Interviewer: What surface of the target does this binder cover?

Designer: The target is a DsrE family protein from Leifsonia, and the binder, a nanobody, covers two helical stretches and an adjoining loop, where charged side chains mix with small and nonpolar ones. All structures and outcomes here are computed predictions, with no experimental measurement behind them.

Interviewer: The target's sequence is: MNDVPGATSSSGVVVHLNDSDPAKHAAVLRNVSNLIDALEPETKIELVVHGPAISLLLPGSPHSETVRALQHRGLAVDACQNTLRGEHILPDRLIPDTVVVPSGIAHLVIRQREGWAYLHP

The starting nanobody is: EVQLVESGGRLVRTGGSLRLSCAASGSTSDIDFMGWFRQAPGKEREVVALIKVPSGREWHADFVKGRFTISRDNAKNTVYLQMNSLKPEDTAVYYCAAGDKESMEFYWGQGTQVTVSS

Here is the predicted structure of the unmutated complex.
């Protein structure tokens, strides 16, 4: 009766970052690293970056290589198109393999509706 | 306060092999990753391979899977990159890197040049 096949769930974790402070960036990236270590390897983790946080994804960020390292450990990074447009930032200035989403806030809602856990550390 | 010293970079022919090594010294207690990045002229530094300290879990960039292997000495302060089936596009300066779990920034070595000739 209870032999439901293990779900190939698309559920994951969406982590919200909207602060420009490099110390906050470090704390949130540490949280992501801890999630990767603690959760099942197949767990999807997305970092959604919008507003002032977009500085994390630019070449001058002190953490850009750490973000790249986390991407190779499975992190997906989403940048808000509305932020890019408002800041006049071309997507090709962002670190490689960044996904541009139409709206960072809307993406957070969409993932939660899909059953993803939401974290705003 | 962490010092990283790479060695082993040189000129090799296409299809050849090369092993890079990196020794870490200094205040290493906050280091939770070691690994290799590379930077070709005019390009951004990119991840090649990472290894978790102390667990030894490994990650490799897709463009090197099956060809490059990261490993760490059991004494825990030296990492290696075994590079096989080398291609001209692997030509770059290879940097040893160590990740600091507190700052979430990397320490960097000075780099070692790898040149792959056709």
């Amino acid at each position: 009766m209870n032999d439901v096949p293990g779900a190939t769930s698309s559920s994951g974790v969406v982590v919200h970052l909207n602060d420009s402070d490099p110390a906050k960036h470090a704390a949130v990236l540490r949280n992501v690293s801890n999630l990767i270590d603690a959760l099942e390897p197949e767990t999807k983790i997305e970092l959604v970056v919008h507003g002032p946080a977009i500085s994390l994804l630019l070449p001058g960020s002190p953490h850009s290589e750490t973000v790249r390292a986390l991407q190779h450990r499975g992190l997906a990074v989403d940048a808000c198109q509305n932020t890019l447009r408002g800041e006049h930032i071309l997507p090709d200035r962002l670190i490689p393999d960044t996904v541009v989403v139409p709206s960072g806030i809307a993406h957070l809602v969409i993932r939660q509706r899909e059953g993803w856990a939401y974290l705003h550390p | 306060e962490v010092q990283l010293v790479e060695s082993g970079g040189r000129l090799v022919r296409t299809g050849g092999s090369l092993r890079l090594s990196c020794a870490a010294s200094g205040s290493t207690s906050d280091i939770d990753f070691m690994g290799w990045f590379r930077q070709a002229p005019g390009k951004e530094r990119e991840v090649v391979a990472l290894i978790k300290v102390p667990s030894g879990r490994e990650w490799h960039a897709d463009f090197v899977k099956g060809r490059f292997t990261i490993s760490r000495d059991n004494a825990k302060n030296t990492v290696y990159l075994q590079m096989n089936s080398l291609k001209p596009e692997d030509t770059a300066v290879y940097y040893c890197a160590a990740g600091d779990k507190e700052s979430m920034e990397f320490y960097w070595g000075q780099g070692t040049q790898v040149t792959v000739s056709s």

Numbering runs sequentially along each chain, without an antibody scheme. How does the nanobody sit at the outset?

Designer: Its CDR3 backbone hydrogen-bonds to target Arg30, His63 and Thr66, while binder Met104 and Phe106 rest against the helices. From CDR1, Phe33 meets target Arg73, and from CDR2, Lys52 forms a salt bridge with target Asp37. Framework residues cover target Glu65, Arg68 and His72.

Interviewer: Each step alters the running best, for now the starting nanobody. What does K101E do in CDR3?

Designer: Predicted binding is far weaker. Binder Lys101 hydrogen-bonds to target Arg30 through its backbone, and with glutamate there is no reliable placement of the nanobody. An acid near an arginine might sound attractive, but a backbone bond does not mean that the side chains can pair. The charge reversal may be unsuitable here.

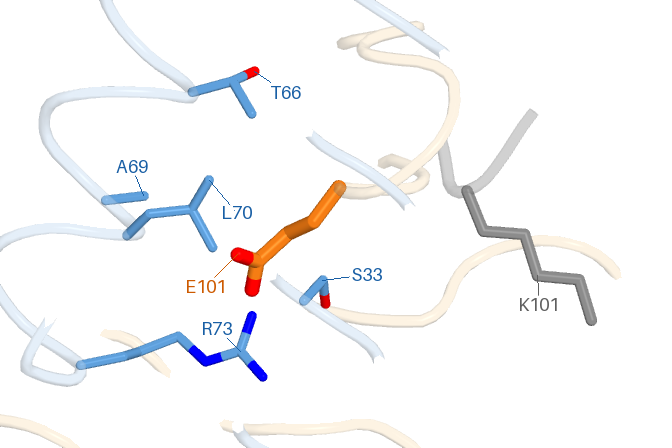
K101E laid onto the earlier pose, with the old side chain gray, the new one orange, and target Ser33, Thr66, Ala69, Leu70 and Arg73 blue. Only one of the repeated predictions is pictured each time, with dashes for its possible hydrogen bonds; only those that persist from model to model count as bonds in the text.

Interviewer: How about K101V together with E105N?

Designer: The pair ranks far worse. Binder Lys101 has its backbone bond to target Arg30, and binder Glu105 lies against target Pro62, but the variant gives no dependable complex for comparison. Either replacement, or both, could be responsible.

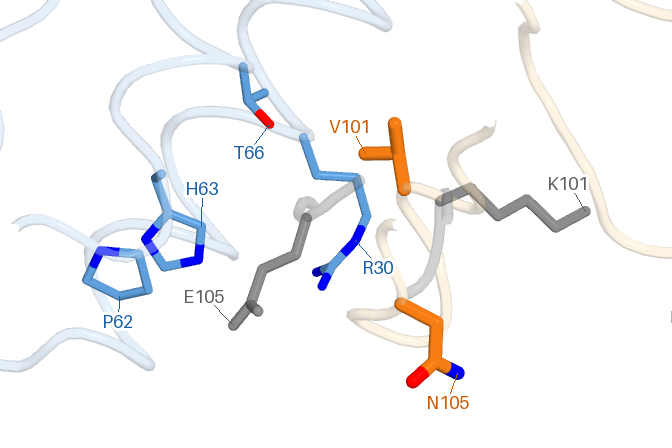
K101V and E105N overlaid on the earlier pose, with target Arg30, Pro62, His63 and Thr66.

Interviewer: In CDR1, what happens with F33W?

Designer: It is strongly disfavored by the calculation. The binder's phenylalanine leans on target Arg73, and with tryptophan the binding arrangement becomes uncertain. Tryptophan often stacks well on arginine, so my inference is that the larger ring lacks room.

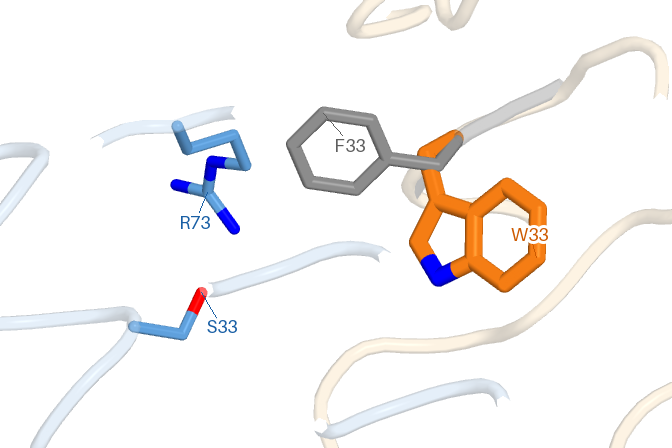
F33W placed on the earlier pose, beside target Ser33 and Arg73.

Interviewer: And E102Y, in CDR3?

Designer: That makes a much poorer predicted binder. Binder Glu102 also bonds to target Arg30 through its backbone, and the tyrosine variant cannot be positioned with confidence. Losing a negative charge near that arginine may matter, as may the added bulk.

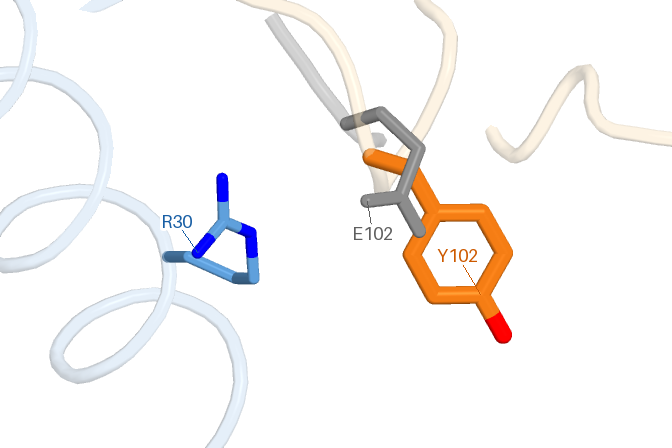
E102Y superimposed on the earlier pose, with target Arg30.

Interviewer: What about its neighbor, with S103N?

Designer: This replacement is predicted to be very harmful. The backbone of binder Ser103 hydrogen-bonds to target His63, whereas asparagine leaves no trustworthy model of the complex. The contacts do not explain why so modest a change costs so much.

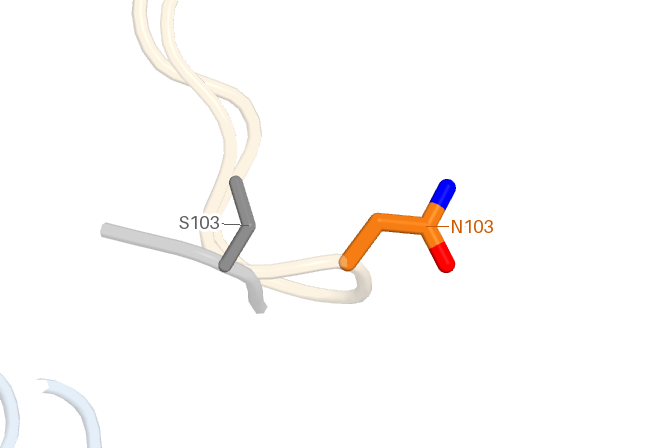
S103N laid onto the earlier pose, with no target residue close enough to be drawn.

Interviewer: How does M104Q fare?

Designer: It ranks far worse, so the starting design remains the running best. Binder Met104 nestles among target Ala26, Leu29, Arg30 and Thr66, and its backbone bonds to that threonine. The glutamine variant finds no convincing fit. Glutamine has a similar length, but its amide probably gives up water at a cost that this largely nonpolar niche cannot repay.

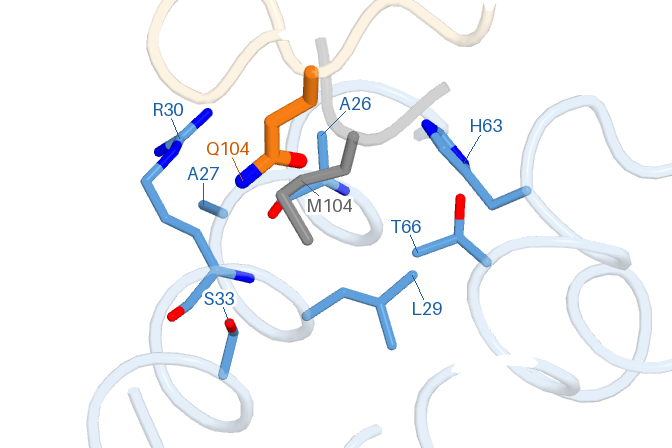
M104Q overlaid on the earlier pose, among target residues including Ala26, Leu29, Arg30 and Thr66.

Interviewer: What does G99L do, also in CDR3?

Designer: Predicted binding is stronger, and this becomes the running best. Binder Gly99 has no lasting contact with the target, while leucine reaches target Thr66, plausibly filling an empty space. Elsewhere, binder Asp32 gains a hydrogen bond to target Ser33, and binder Arg45 gains a backbone bond to target Arg68, which loses its contact with binder Val47.

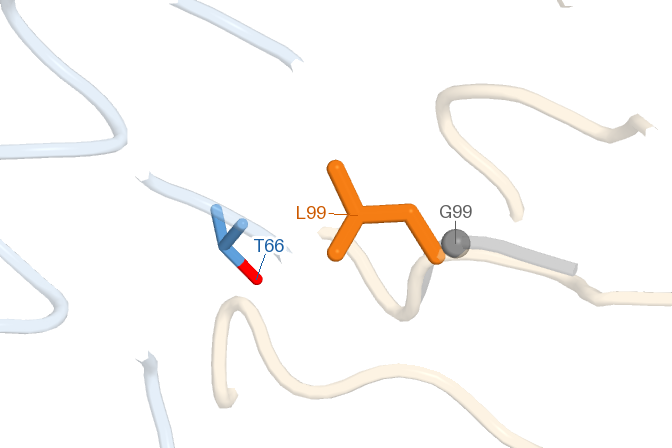
G99L shown with target Thr66.

Interviewer: With Leu99 carried forward, how does S103I compare?

Designer: It ranks about the same and is not kept. Isoleucine preserves the backbone bond to target His63, although binder Arg45 loses its bond to target Arg68, and binder Trp59 loses the packing it now has against target His72. Serine is evidently dispensable in this design. The asparagine variant lacks Leu99, so the two replacements are not directly comparable.

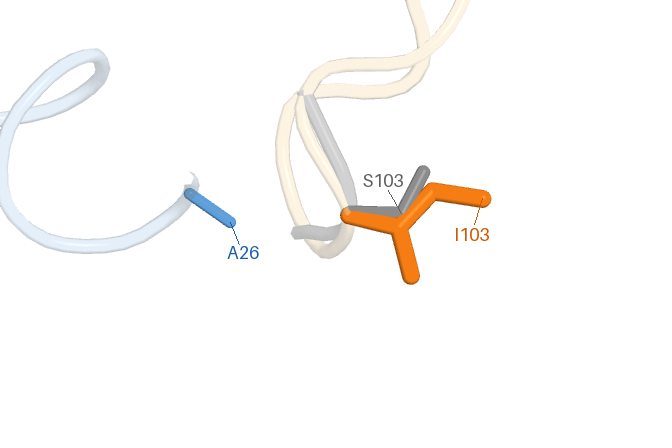
S103I shown with target Ala26.

Interviewer: What comes of P54A and W59Q together in CDR2?

Designer: The combination is favored by the calculation, and both join the running best. Binder position 54 makes no steady contact as either proline or alanine. Binder Trp59 lies against target His72 and hydrogen-bonds to its backbone, whereas glutamine rests on target Arg73. The bond from binder Arg45 to target Arg68 disappears. The new contact might help, or removing proline might relax the loop, but this step cannot separate them.

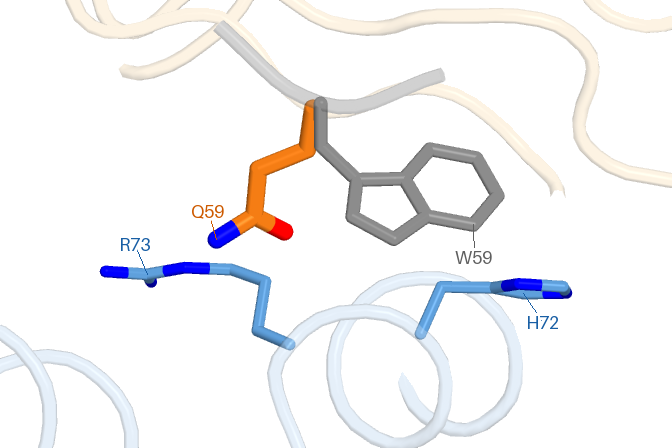
W59Q shown with target His72 and Arg73.

Interviewer: Back in CDR3, what is the effect of K101G?

Designer: It is predicted to be harmless but brings no gain, so lysine stays. Glycine makes the same backbone bond to target Arg30, suggesting that the lysine side chain contributes little in this design.

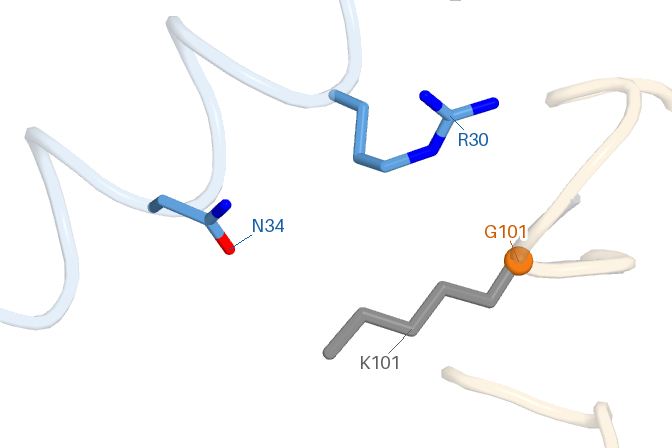
K101G shown with target Arg30 and Asn34.

Interviewer: And F33V?

Designer: Predicted binding is about unchanged, and the running best stands. Valine gives up the phenylalanine's contact with target Arg73, while binder Lys52 gains a hydrogen bond to target Ser33. These changes may offset each other, and an aromatic ring appears unnecessary here.

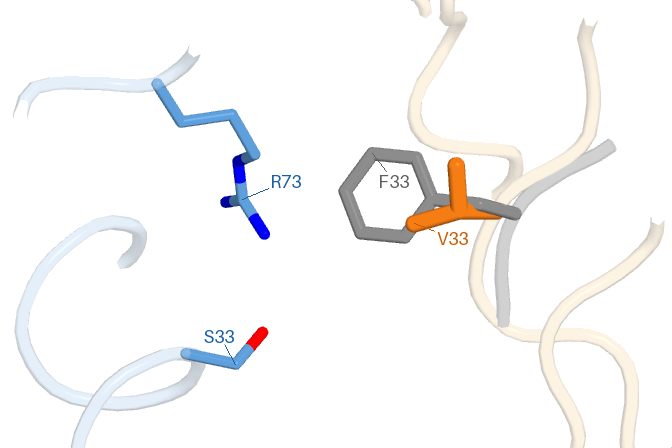
F33V shown with target Ser33 and Arg73.

Interviewer: Suppose Q59W is combined with E105K?

Designer: The result is a poorer predicted binder. The restored tryptophan touches target His72 in place of the glutamine's contact with target Arg73. Binder Lys105 keeps the contact with target Pro62 and adds target His63. Binder Asp32 also ends up near target Asp37, and repulsion between those acids may contribute, though neither replacement can be blamed alone.

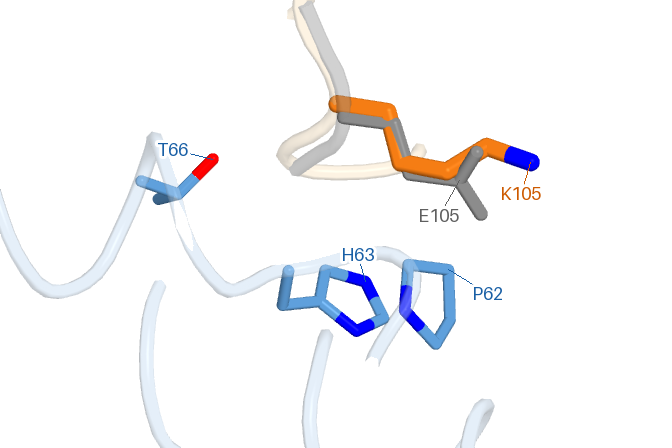
E105K shown with target Pro62, His63 and Thr66.

Interviewer: What does the calculation make of M104E?

Designer: It is heavily disfavored. Methionine's seat among target Ala26, Leu29, Arg30 and Thr66 gives way to an unresolved binding arrangement. Burying a carboxylate is expensive, and the nearby arginine apparently does not compensate.

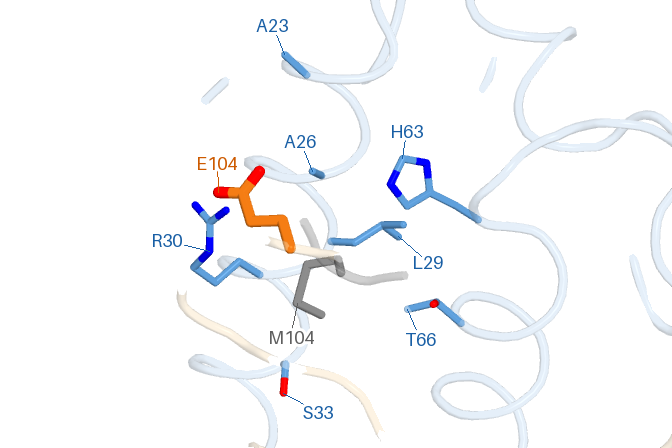
M104E placed on the earlier pose, with target residues including Ala26, Leu29, Arg30 and Thr66.

Interviewer: How does L99I turn out?

Designer: Predicted binding is much weaker, so leucine stays. Isoleucine loses the contact with target Thr66 and makes no steady substitute. The nanobody shifts, and binder Lys52 is no longer near the like charge of target Arg73, yet that relief does not rescue it. Isoleucine branches closer to the backbone than leucine, so shape probably matters here as well as hydrophobicity.

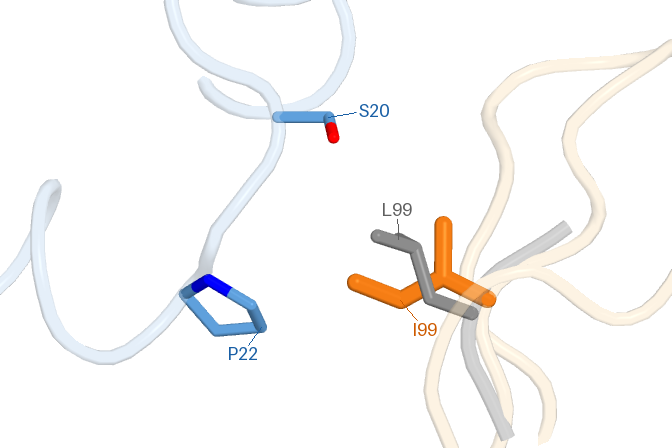
L99I with the old binder laid onto the new pose, near target Ser20 and Pro22.

Interviewer: Where does K101Q rank?

Designer: About level with the running best, which is retained. Glutamine, like lysine and glycine, supplies the backbone bond to target Arg30. The position looks fairly tolerant, with the caution that glutamate, and valine paired with E105N, rank far worse in the starting design.

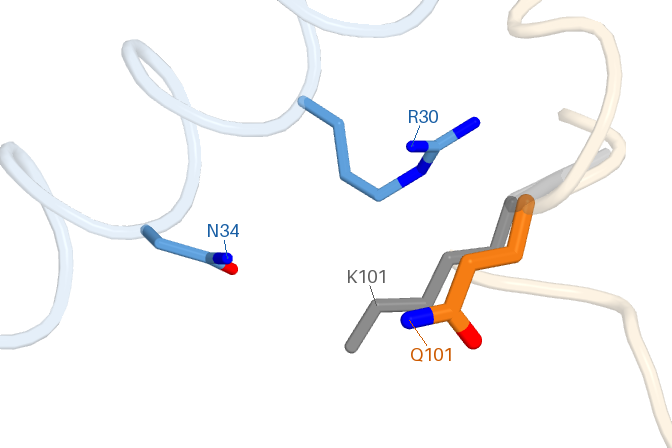
K101Q shown with target Arg30 and Asn34.

Interviewer: In CDR2, what about K52Y?

Designer: It is predicted to be harmful. Binder Lys52 forms a salt bridge with target Asp37, despite lying near the positive target Arg73. Tyrosine touches both and hydrogen-bonds to target Ser33 and Arg73. Binder Ser55 gains a bond to target Asp37, binder Arg57 gains one to the backbone of target Ile36, and binder Phe33 trades target Arg73 for Ala69. I infer that the lost charge pair is worth more than these additions.

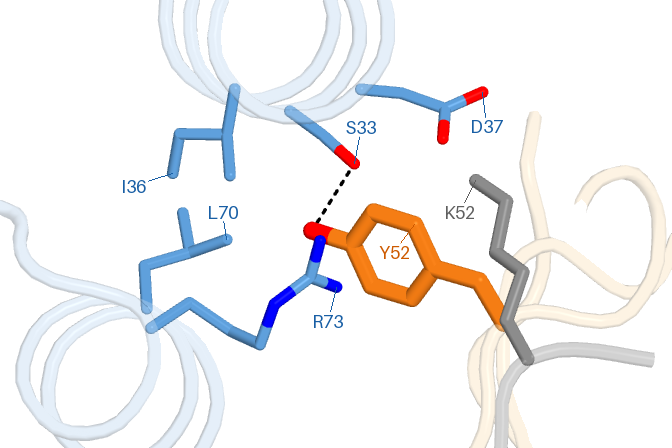
K52Y shown with target Ser33, Ile36, Asp37, Leu70 and Arg73.

Interviewer: What follows from F33Q?

Designer: The variant ranks far worse. The nanobody moves, and instead of meeting target Arg73, the glutamine touches target Val100 and bonds to its backbone. Binder Leu50 and Phe106 both come away from target Ala69. A polar amide seems poorly suited to maintaining the original packing.

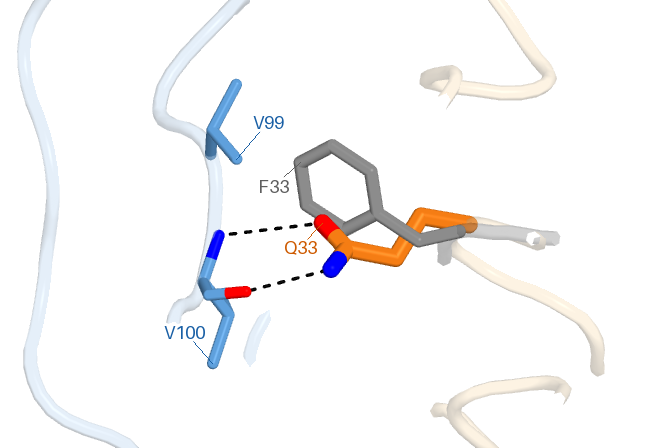
F33Q with the old binder laid onto the new pose, beside target Val99 and Val100.

Interviewer: And F33L at the same position?

Designer: That gives a better predicted binder, the new running best. Leucine keeps the contact with target Arg73, and binder Lys52 gains the hydrogen bond to target Ser33 also seen with valine. Leucine may be long enough to reach the arginine yet compact enough to let the lysine settle.

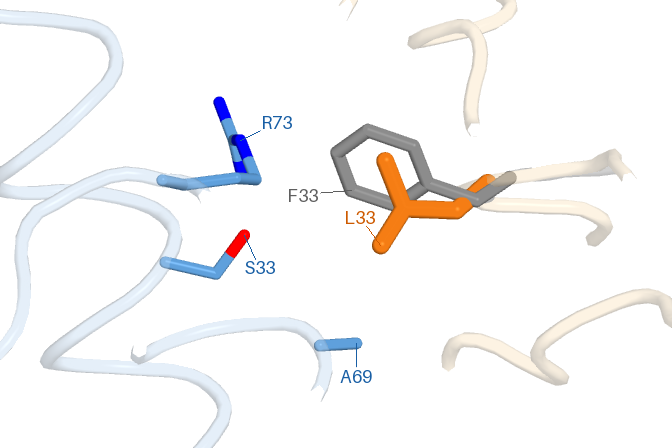
F33L shown with target Ser33, Ala69 and Arg73.

Interviewer: What does M104K do from there?

Designer: Predicted binding is far weaker, and methionine stays. Where methionine fits against target Ala26, Leu29, Arg30 and Thr66, lysine yields no credible placement. Its long carbon chain ends in a charge, and as with glutamine and glutamate, a polar tip seems unwelcome in this niche.

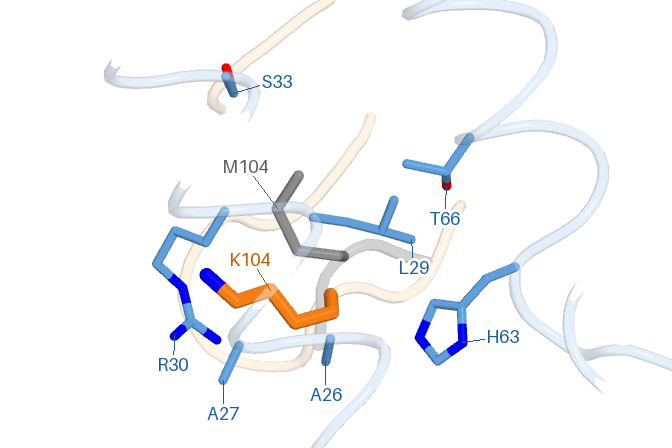
M104K overlaid on the earlier pose, with target residues including Ala26, Leu29, Arg30 and Thr66.

Interviewer: Which design is best overall?

Designer: The one carrying F33L, P54A, W59Q and G99L. It ranks far better than the start, and its interface is predicted with confidence.

Its sequence is: EVQLVESGGRLVRTGGSLRLSCAASGSTSDIDLMGWFRQAPGKEREVVALIKVASGREQHADFVKGRFTISRDNAKNTVYLQMNSLKPEDTAVYYCAALDKESMEFYWGQGTQVTVSS

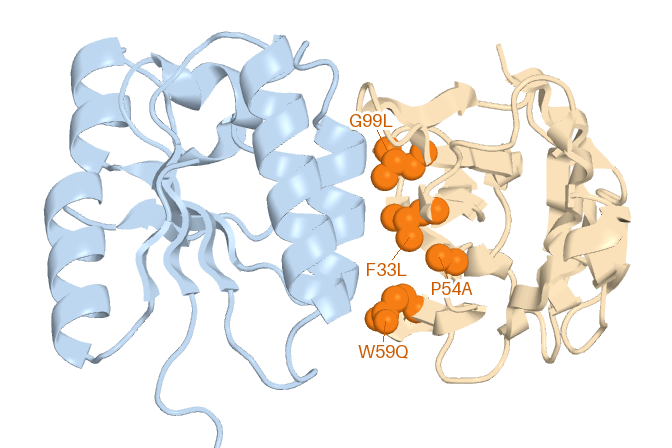
The whole final complex, with the target pale blue, the binder pale orange, and side chains that differ from the start as orange spheres.

Interviewer: So what does this target want from a binder?

Designer: The predictions favor nonpolar side chains of particular shapes: binder Met104 among target Ala26, Leu29, Arg30 and Thr66, binder Leu99 against target Thr66, and binder Leu33 against target Arg73. They also favor a positive Lys52 on the binder, paired with target Asp37. Binder Ala54 and Gln59 are supported only as a pair.

Binder positions 101 to 103 hold target Arg30 and His63 through the backbone. Positions 101 and 103 accept some variation in designs with Leu99, while glutamate is preferred to tyrosine at 102. Binder Phe37, Val47, Leu50, Phe106 and Trp108 cover the target helix from Glu65 to His72, although no step probes them, and binder Glu105, on target Pro62, is never changed alone.

The predictions argue against a polar or charged residue at binder position 104, isoleucine at 99, tryptophan or glutamine at 33, and trading the salt bridge at 52 for tyrosine's extra contacts. At least in the starting design, they also disfavor glutamate at 101 and asparagine at 103.